Substitutions in a minibinder against a RICIN domain-containing protein

The target is a RICIN domain-containing protein from Streptomycetaceae.

Target sequence: MTDIWGTGPDSPVVSGGTYQVKLSSGQAMDDPGSSTARGTQLIVWPATTGANQKWTFTANGDGTYQLKNQASGLCADDSDASTAPGSKIIQWTCNGNANQHWSVVPSGSGYALVNQRSGLAVTAGAAGSGSPLTQQAGTGGSLQSWTFTQAG

Starting binder sequence: LREEIRRIVEEARKRGYEIHIDRKNGWIVVSKNGGFMVLFLNLPEFRKEPSAAREQIEERLALNPGLVKSEEARAFLFRALSRILELLVLQ

A model of the two together, with the target as the first chain:
Amino acid sequence: MTDIWGTGPDSPVVSGGTYQVKLSSGQAMDDPGSSTARGTQLIVWPATTGANQKWTFTANGDGTYQLKNQASGLCADDSDASTAPGSKIIQWTCNGNANQHWSVVPSGSGYALVNQRSGLAVTAGAAGSGSPLTQQAGTGGSLQSWTFTQAG
Amino acid sequence: LREEIRRIVEEARKRGYEIHIDRKNGWIVVSKNGGFMVLFLNLPEFRKEPSAAREQIEERLALNPGLVKSEEARAFLFRALSRILELLVLQ
């Protein structure tokens, strides 16, 4: 049983910090082709040093974070503020709405990224390169368990 | 309030559910066998509009049939989480 009085483990990220966000396979959350287009669906891709795989976490003040892509300047977003499992995770103009707010929650050997609007977890369709990100019910599985490597 | 929340968490454990409350990060996680659901704590809103808390609980339970596999489980979790949120609001 974890601490129920709010003194549990510190967050694996610090507000203002920039990270690669990776599955246990080593695949990183990726803005494909360093797209600057709003609505581009995010993917997993082999880890590189590219800015398109660097995400700046900014605390929203309520325990959630904004995730901003260093290459595009756009934010990780629950497409159309959907609550449906299987809906796309995209990048979009940063706007402060709940569908761009992500809680970092222990899950499996890492952390789930859970959308404030939907309550669903960022999930890779498969471990393979280019697999699209969607949001799904929390399972504790490796395709929705992320680790954070500080990247400058 | 702590002792009552502790008793609720222990009762959930007897039914195979772990309940983790993280007030610092603003969430409650309910898990069983790796599956999980998350409630986001908006205590000011819940204090002002208690039905908002119950509405979130209902929504999460409905969205997680793999975690909540019977009406008995749903009813238990609804009562347990509702009471936990009431107690947290009183803090």
């Amino acid at each position: 049983m974890t601490d129920i009085w709010g003194t549990g483990p510190d967050s694996p990220v610090v507000s203002g910090g920039t990270y690669q966000v990776k599955l246990s396979s080593g695949q990183a959350m990726d803005d494909p082709g360093s797209s600057t287009a709003r609505g581009t669906q995010l993917i997993v891709w082999p880890a590189t040093t590219g800015a398109n795989q660097k995400w700046t976490f900014t605390a929203n003040g309520d325990g959630t974070y904004q995730l901003k892509n260093q290459a595009s300047g756009l934010c990780a977003d629950d497409s159309d503020a959907s609550t449906a499992p299987g809906s796309k995770i995209i990048q979009w103009t940063c706007n402060g709405n709940a569908n761009q707010h992500w809680s970092v929650v222990p899950s499996g050997s890492g952390y789930a990224l859970v959308n404030q609007r939907s309550g669903l977890a960022v999930t890779a369709g498969a471990a393979g390169s280019g697999s699209p990100l969607t949001q799904q019910a929390g399972t504790g599985g490796s395709l929705q368990s992320w680790t954070f490597t500080q990247a400058g | 309030l702590r002792e009552e929340i502790r008793r609720i968490v222990e009762e959930a454990r007897k039914r195979g559910y772990e309940i983790h409350i993280d007030r610092k990060n603003g969430w409650i996680v309910v898990s069983k066998n790796g599956g999980f659901m998350v409630l986001f704590l908006n205590l000011p809103e819940f204090r002002k509009e208690p039905s908002a808390a119950r509405e979130q609980i209902e929504e999460r339970l409905a969205l997680n049939p793999g975690l909540v596999k019977s009406e008995e489980a749903r009813a238990f979790l609804f009562r347990a989480l509702s009471r936990i949120l009431e107690l947290l609001v009183l803090q």

Every structure and binding outcome described here is a computational prediction, not a measurement.

What does G26K do in the binder's second strand? The mutant is a better predicted binder and becomes the running best. Glycine only grazes the target's D62, whereas lysine rests against it, and binder V9 gains contact with target I4. A positive charge beside an aspartate may help, as may simply replacing a flexible glycine in a strand.

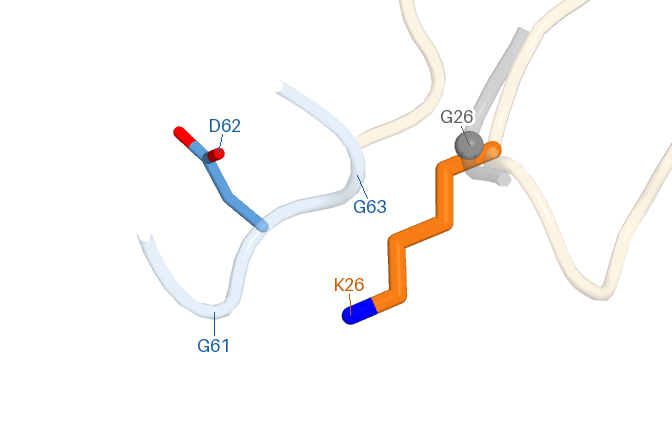
G26K, with the old residue in gray, the new one in orange and target G61, D62 and G63 in blue. In every panel, a dashed line is a polar contact in that particular model; only those that persist from model to model count as bonds in the text.

With K26 carried forward, how do L1R, G35H and F36H fare together? Predicted affinity falls sharply. In the binder's third strand, F36 lies against target S107, A112 and G138 through G140, while histidine retains only G138. H35 touches target T139 but loses glycine's backbone hydrogen bond to it, and R1 only brushes target W5. The strand changes are the likelier cause, though neither is isolated.

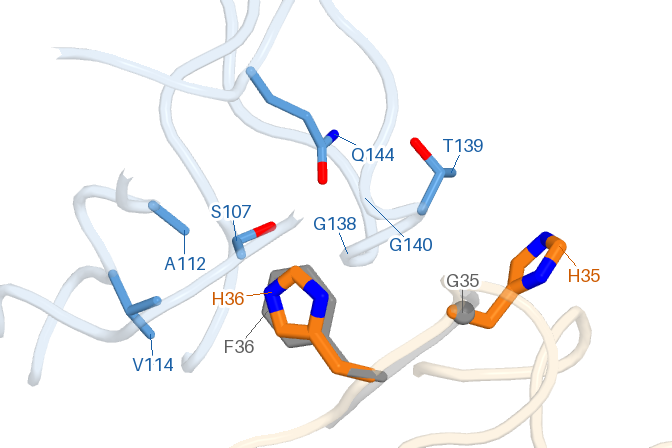
F36H and G35H near target S107, A112, G138 and T139.

What about F36I alone? It comes out far behind in the prediction. Isoleucine keeps the backbone hydrogen bond to target G138 but loses S107, A112, T139 and G140, and the binder's first helix loses contacts with target I4. Being hydrophobic is apparently not enough without the ring's flat shape and reach.

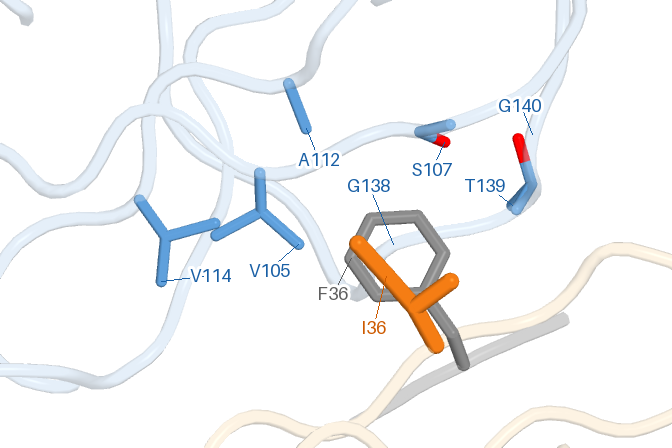
F36I near target S107, A112 and G138.

How does the larger ring of F36W compare? This is a much poorer predicted binder. Tryptophan hydrogen bonds to target S107 and reaches V114 and A121, but gives up T139 and G140. Its bulk may shift how the strand sits against that target loop, at a cost the new contacts do not repay.

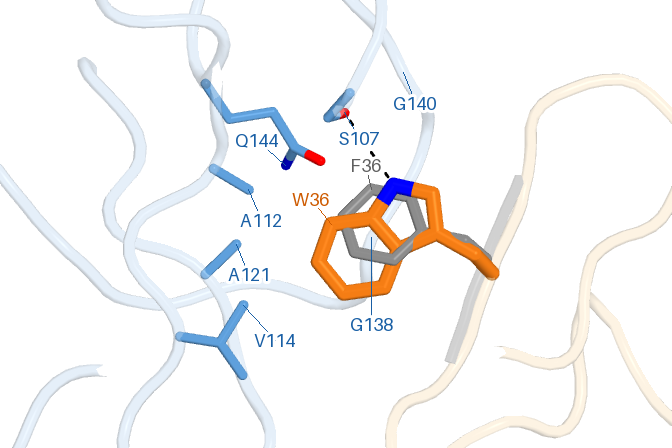
F36W near target S107, A112, V114 and A121.

What follows from R2L, near the binder's N-terminus? Predicted affinity is about unchanged, and the running best stands. Arginine lies against target W5, while leucine finds no lasting partner, so that contact appears dispensable.

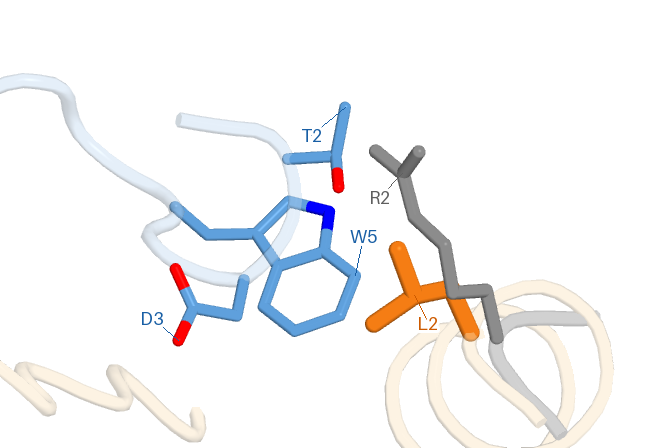
R2L near target T2, D3 and W5.

Where do R13I, N25S and K26G leave the design? It comes out behind in the prediction. Position 13 stays off the target, and loop position 25 touches it only lightly either way. Restoring glycine loosens the contact with target D62, while binder K24 loses its salt bridge to target D10 and binder V38 leaves target V105. Undoing G26K plausibly contributes.

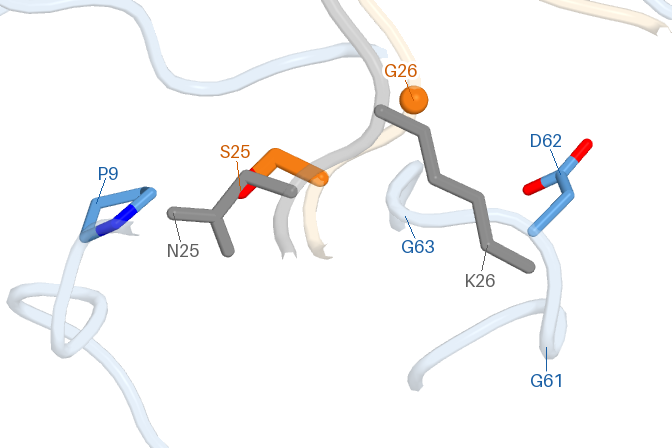
K26G and N25S near target P9, D62 and G63.

What happens with D22W, V29A and L63M? Predicted affinity falls. W22, in the first strand, settles against target G8 and P9, and M63, in the third helix, meets target L120. A29, in the second strand, loses valine's light touch on target V105. Since contacts are mostly gained, they do not readily explain the result.

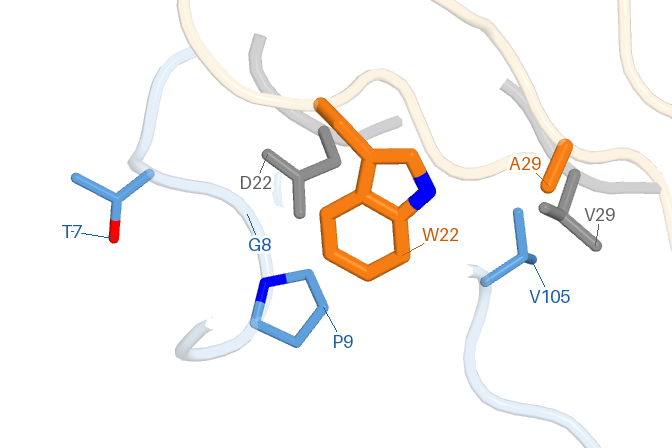
D22W and V29A near target G8, P9 and V105.

How does a mutant with F36Q, E59D and N64Q do? It finishes far behind the running best in the prediction. Q36 hydrogen bonds to target S107 and the P106 backbone, Q64 bonds to the target's G138 backbone, and position 59 stays out of contact. However, the ring's contacts with target A112, T139 and G140 vanish, as does the backbone bond from binder G34 to target G140. New hydrogen bonds seem a poor exchange for the phenylalanine's fit.

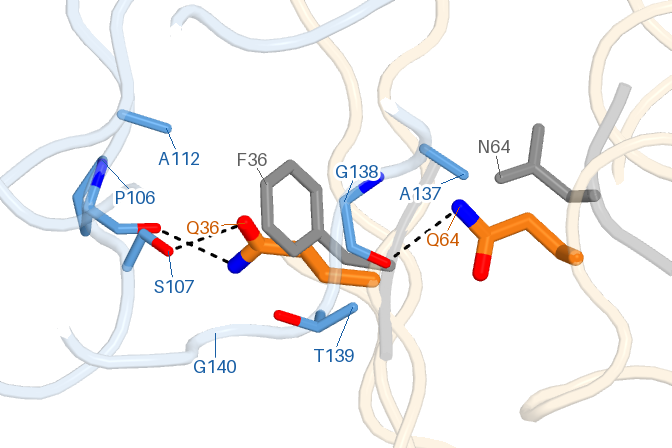
F36Q and N64Q near target P106, S107 and G138.

What is the effect of R6I, K26A and R60M? The prediction is about level, and none is kept. Helix position 6 loses target I4, helix position 60 loses its faint contacts around target S118, and A26 only skims target D62 and G63. Unless the substitutions offset one another, avoiding glycine at position 26 may matter more than having a charge there.

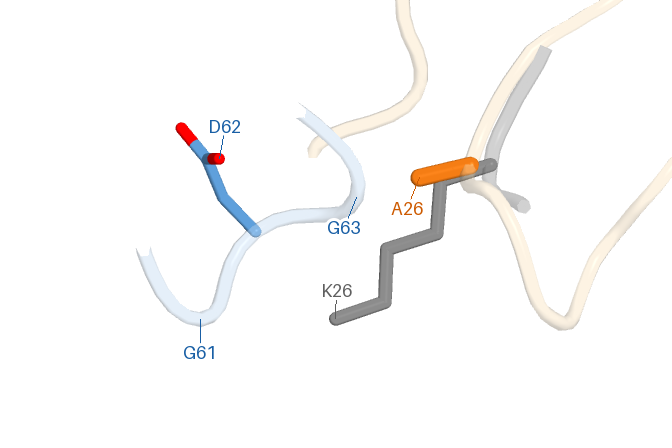
K26A near target G61, D62 and G63.

And W27V with G35L and R60H? The mutant is a poorer predicted binder. In the second strand, W27 covers target V105 and P106, whereas the small valine scarcely reaches S103. L35, like H35 earlier, touches target T139 but forfeits the backbone hydrogen bond, and H60 remains peripheral. Either strand substitution could account for the decline.

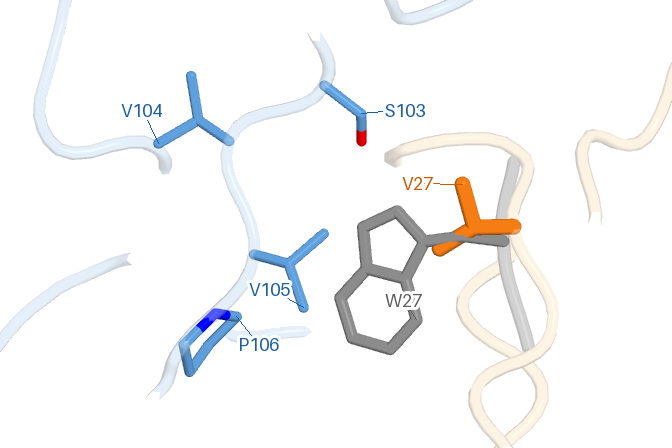
W27V near target S103, V105 and P106.

What does L1F do at the start of the binder? Predicted affinity holds about steady, so leucine stays. The ring gains a contact with target W5 that leucine lacks, while binder V9 parts from target I4. As with R2L, contact with W5 seems to count for little.

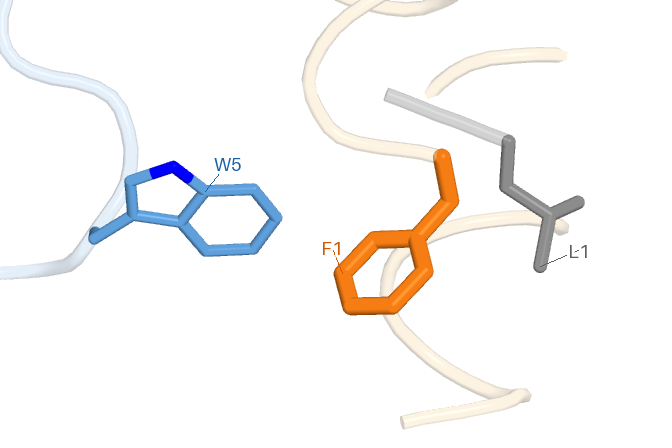
L1F beside target W5.

How does V38L play out in the third strand? Predicted affinity falls steeply. Leucine touches target V105 and V114 just as valine does, but its neighbors rearrange: binder F40 loses target V114 as F36 gains it, and binder R6 and V9 leave target I4. The longer side chain may crowd a snug site, and it lacks the beta branching that suits valine to strands.

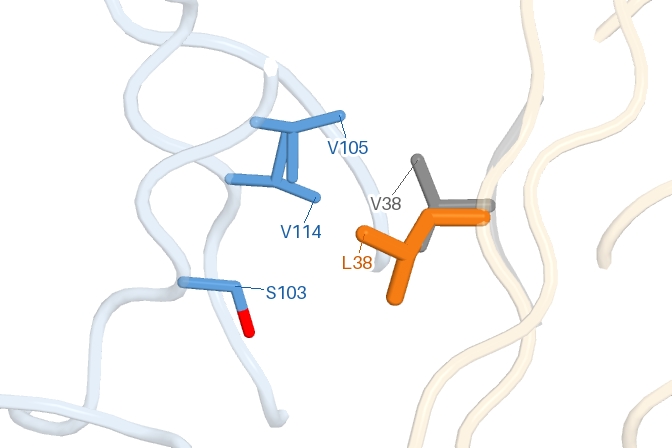
V38L near target S103, V105 and V114.

What comes of R13K, K24A and L63I? The mutant roughly ties with the running best in the prediction and is not carried forward. Loop residue A24 loses the salt bridge to target D10, I63 gains contact with target L120, and K13 has no steady partner. Either the bridge contributes little or the new hydrophobic contact makes up for it.

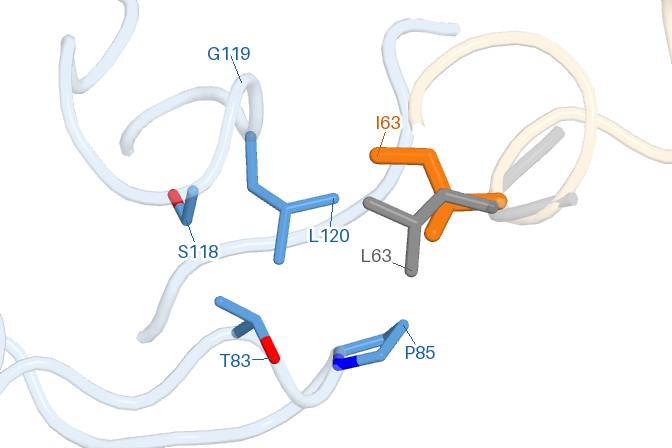
L63I near target T83, S118 and L120.

What if R13K is combined with F36Y and L63A? The result is a far poorer predicted binder. Tyrosine hydrogen bonds to target Q144 but leaves S107, A112 and G140, perhaps because its hydroxyl redirects the ring. A63 sheds only faint contacts and K13 again makes none, so F36Y is the likeliest cause, though it is not tested alone.

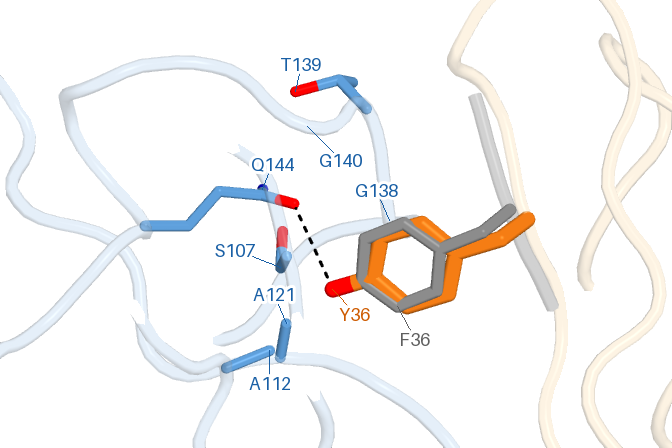
F36Y near target S107, A112, G138 and Q144.

How do R2S, K24R and W27R fare together? Predicted affinity rises greatly, and the mutant becomes the running best. R27 keeps tryptophan's contact with target V105 and, while leaving P106, adds hydrogen bonds to S103 and the V104 backbone. R24 preserves the salt bridge to target D10, and S2 largely lets go of target W5. Elsewhere, binder F36 and L63 gain target V114 and P85, respectively, while binder R6 and V38 lose target I4 and V105. Arginine's nonpolar stem and polar tip at position 27 plausibly suit the mixed chemistry of this target strand, but no single substitution can be credited.

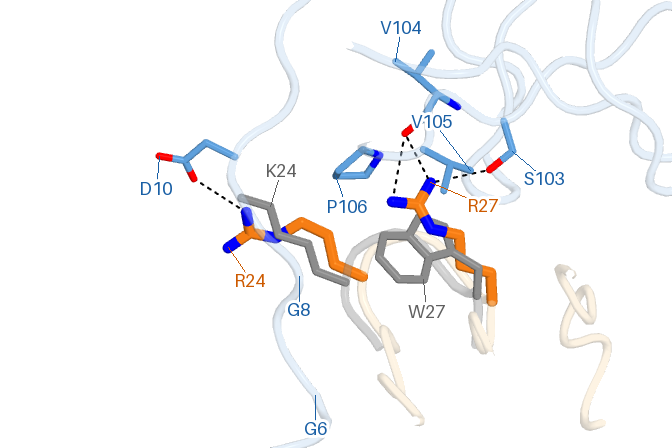
W27R and K24R near target D10, S103, V104 and V105.

The best design overall carries R2S, K24R, G26K and W27R. It is a far better predicted binder than the start, with a confidently modelled interface.

Final binder sequence: LSEEIRRIVEEARKRGYEIHIDRRNKRIVVSKNGGFMVLFLNLPEFRKEPSAAREQIEERLALNPGLVKSEEARAFLFRALSRILELLVLQ

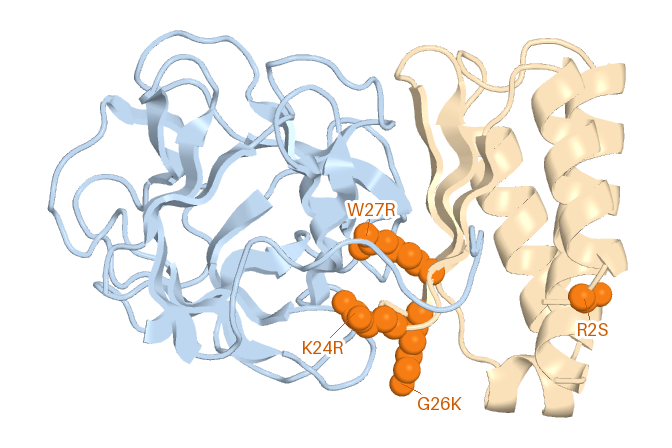
The final complex, with the target in pale blue, the binder in pale orange and side chains that differ from the start as orange spheres.

What, then, does this target want from a binder? The predictions favor a closely fitted hydrophobic third strand, with binder F36 against target A112, V114 and G138, V38 against target V114, and F40, which is never varied, against target S103 and V114 through Q116. Backbone hydrogen bonds from binder G34 and F36 tie this region to target G140 and G138. Beside that core, they favor long, positively charged side chains: R27 along target S103 to V105, K26 by target D62 and R24 by target D10, although mutants with alanine at 24 or 26 hold level.

The predictions disfavor every mutant that replaces F36, whether with an aromatic, aliphatic or polar residue, and they disfavor leucine at 38. Less certainly, they argue against glycine at 26, valine at 27 and a bulky replacement for G35. The binder's first two positions appear tolerant, and added contacts do not raise predicted affinity when the third strand's fit is disturbed.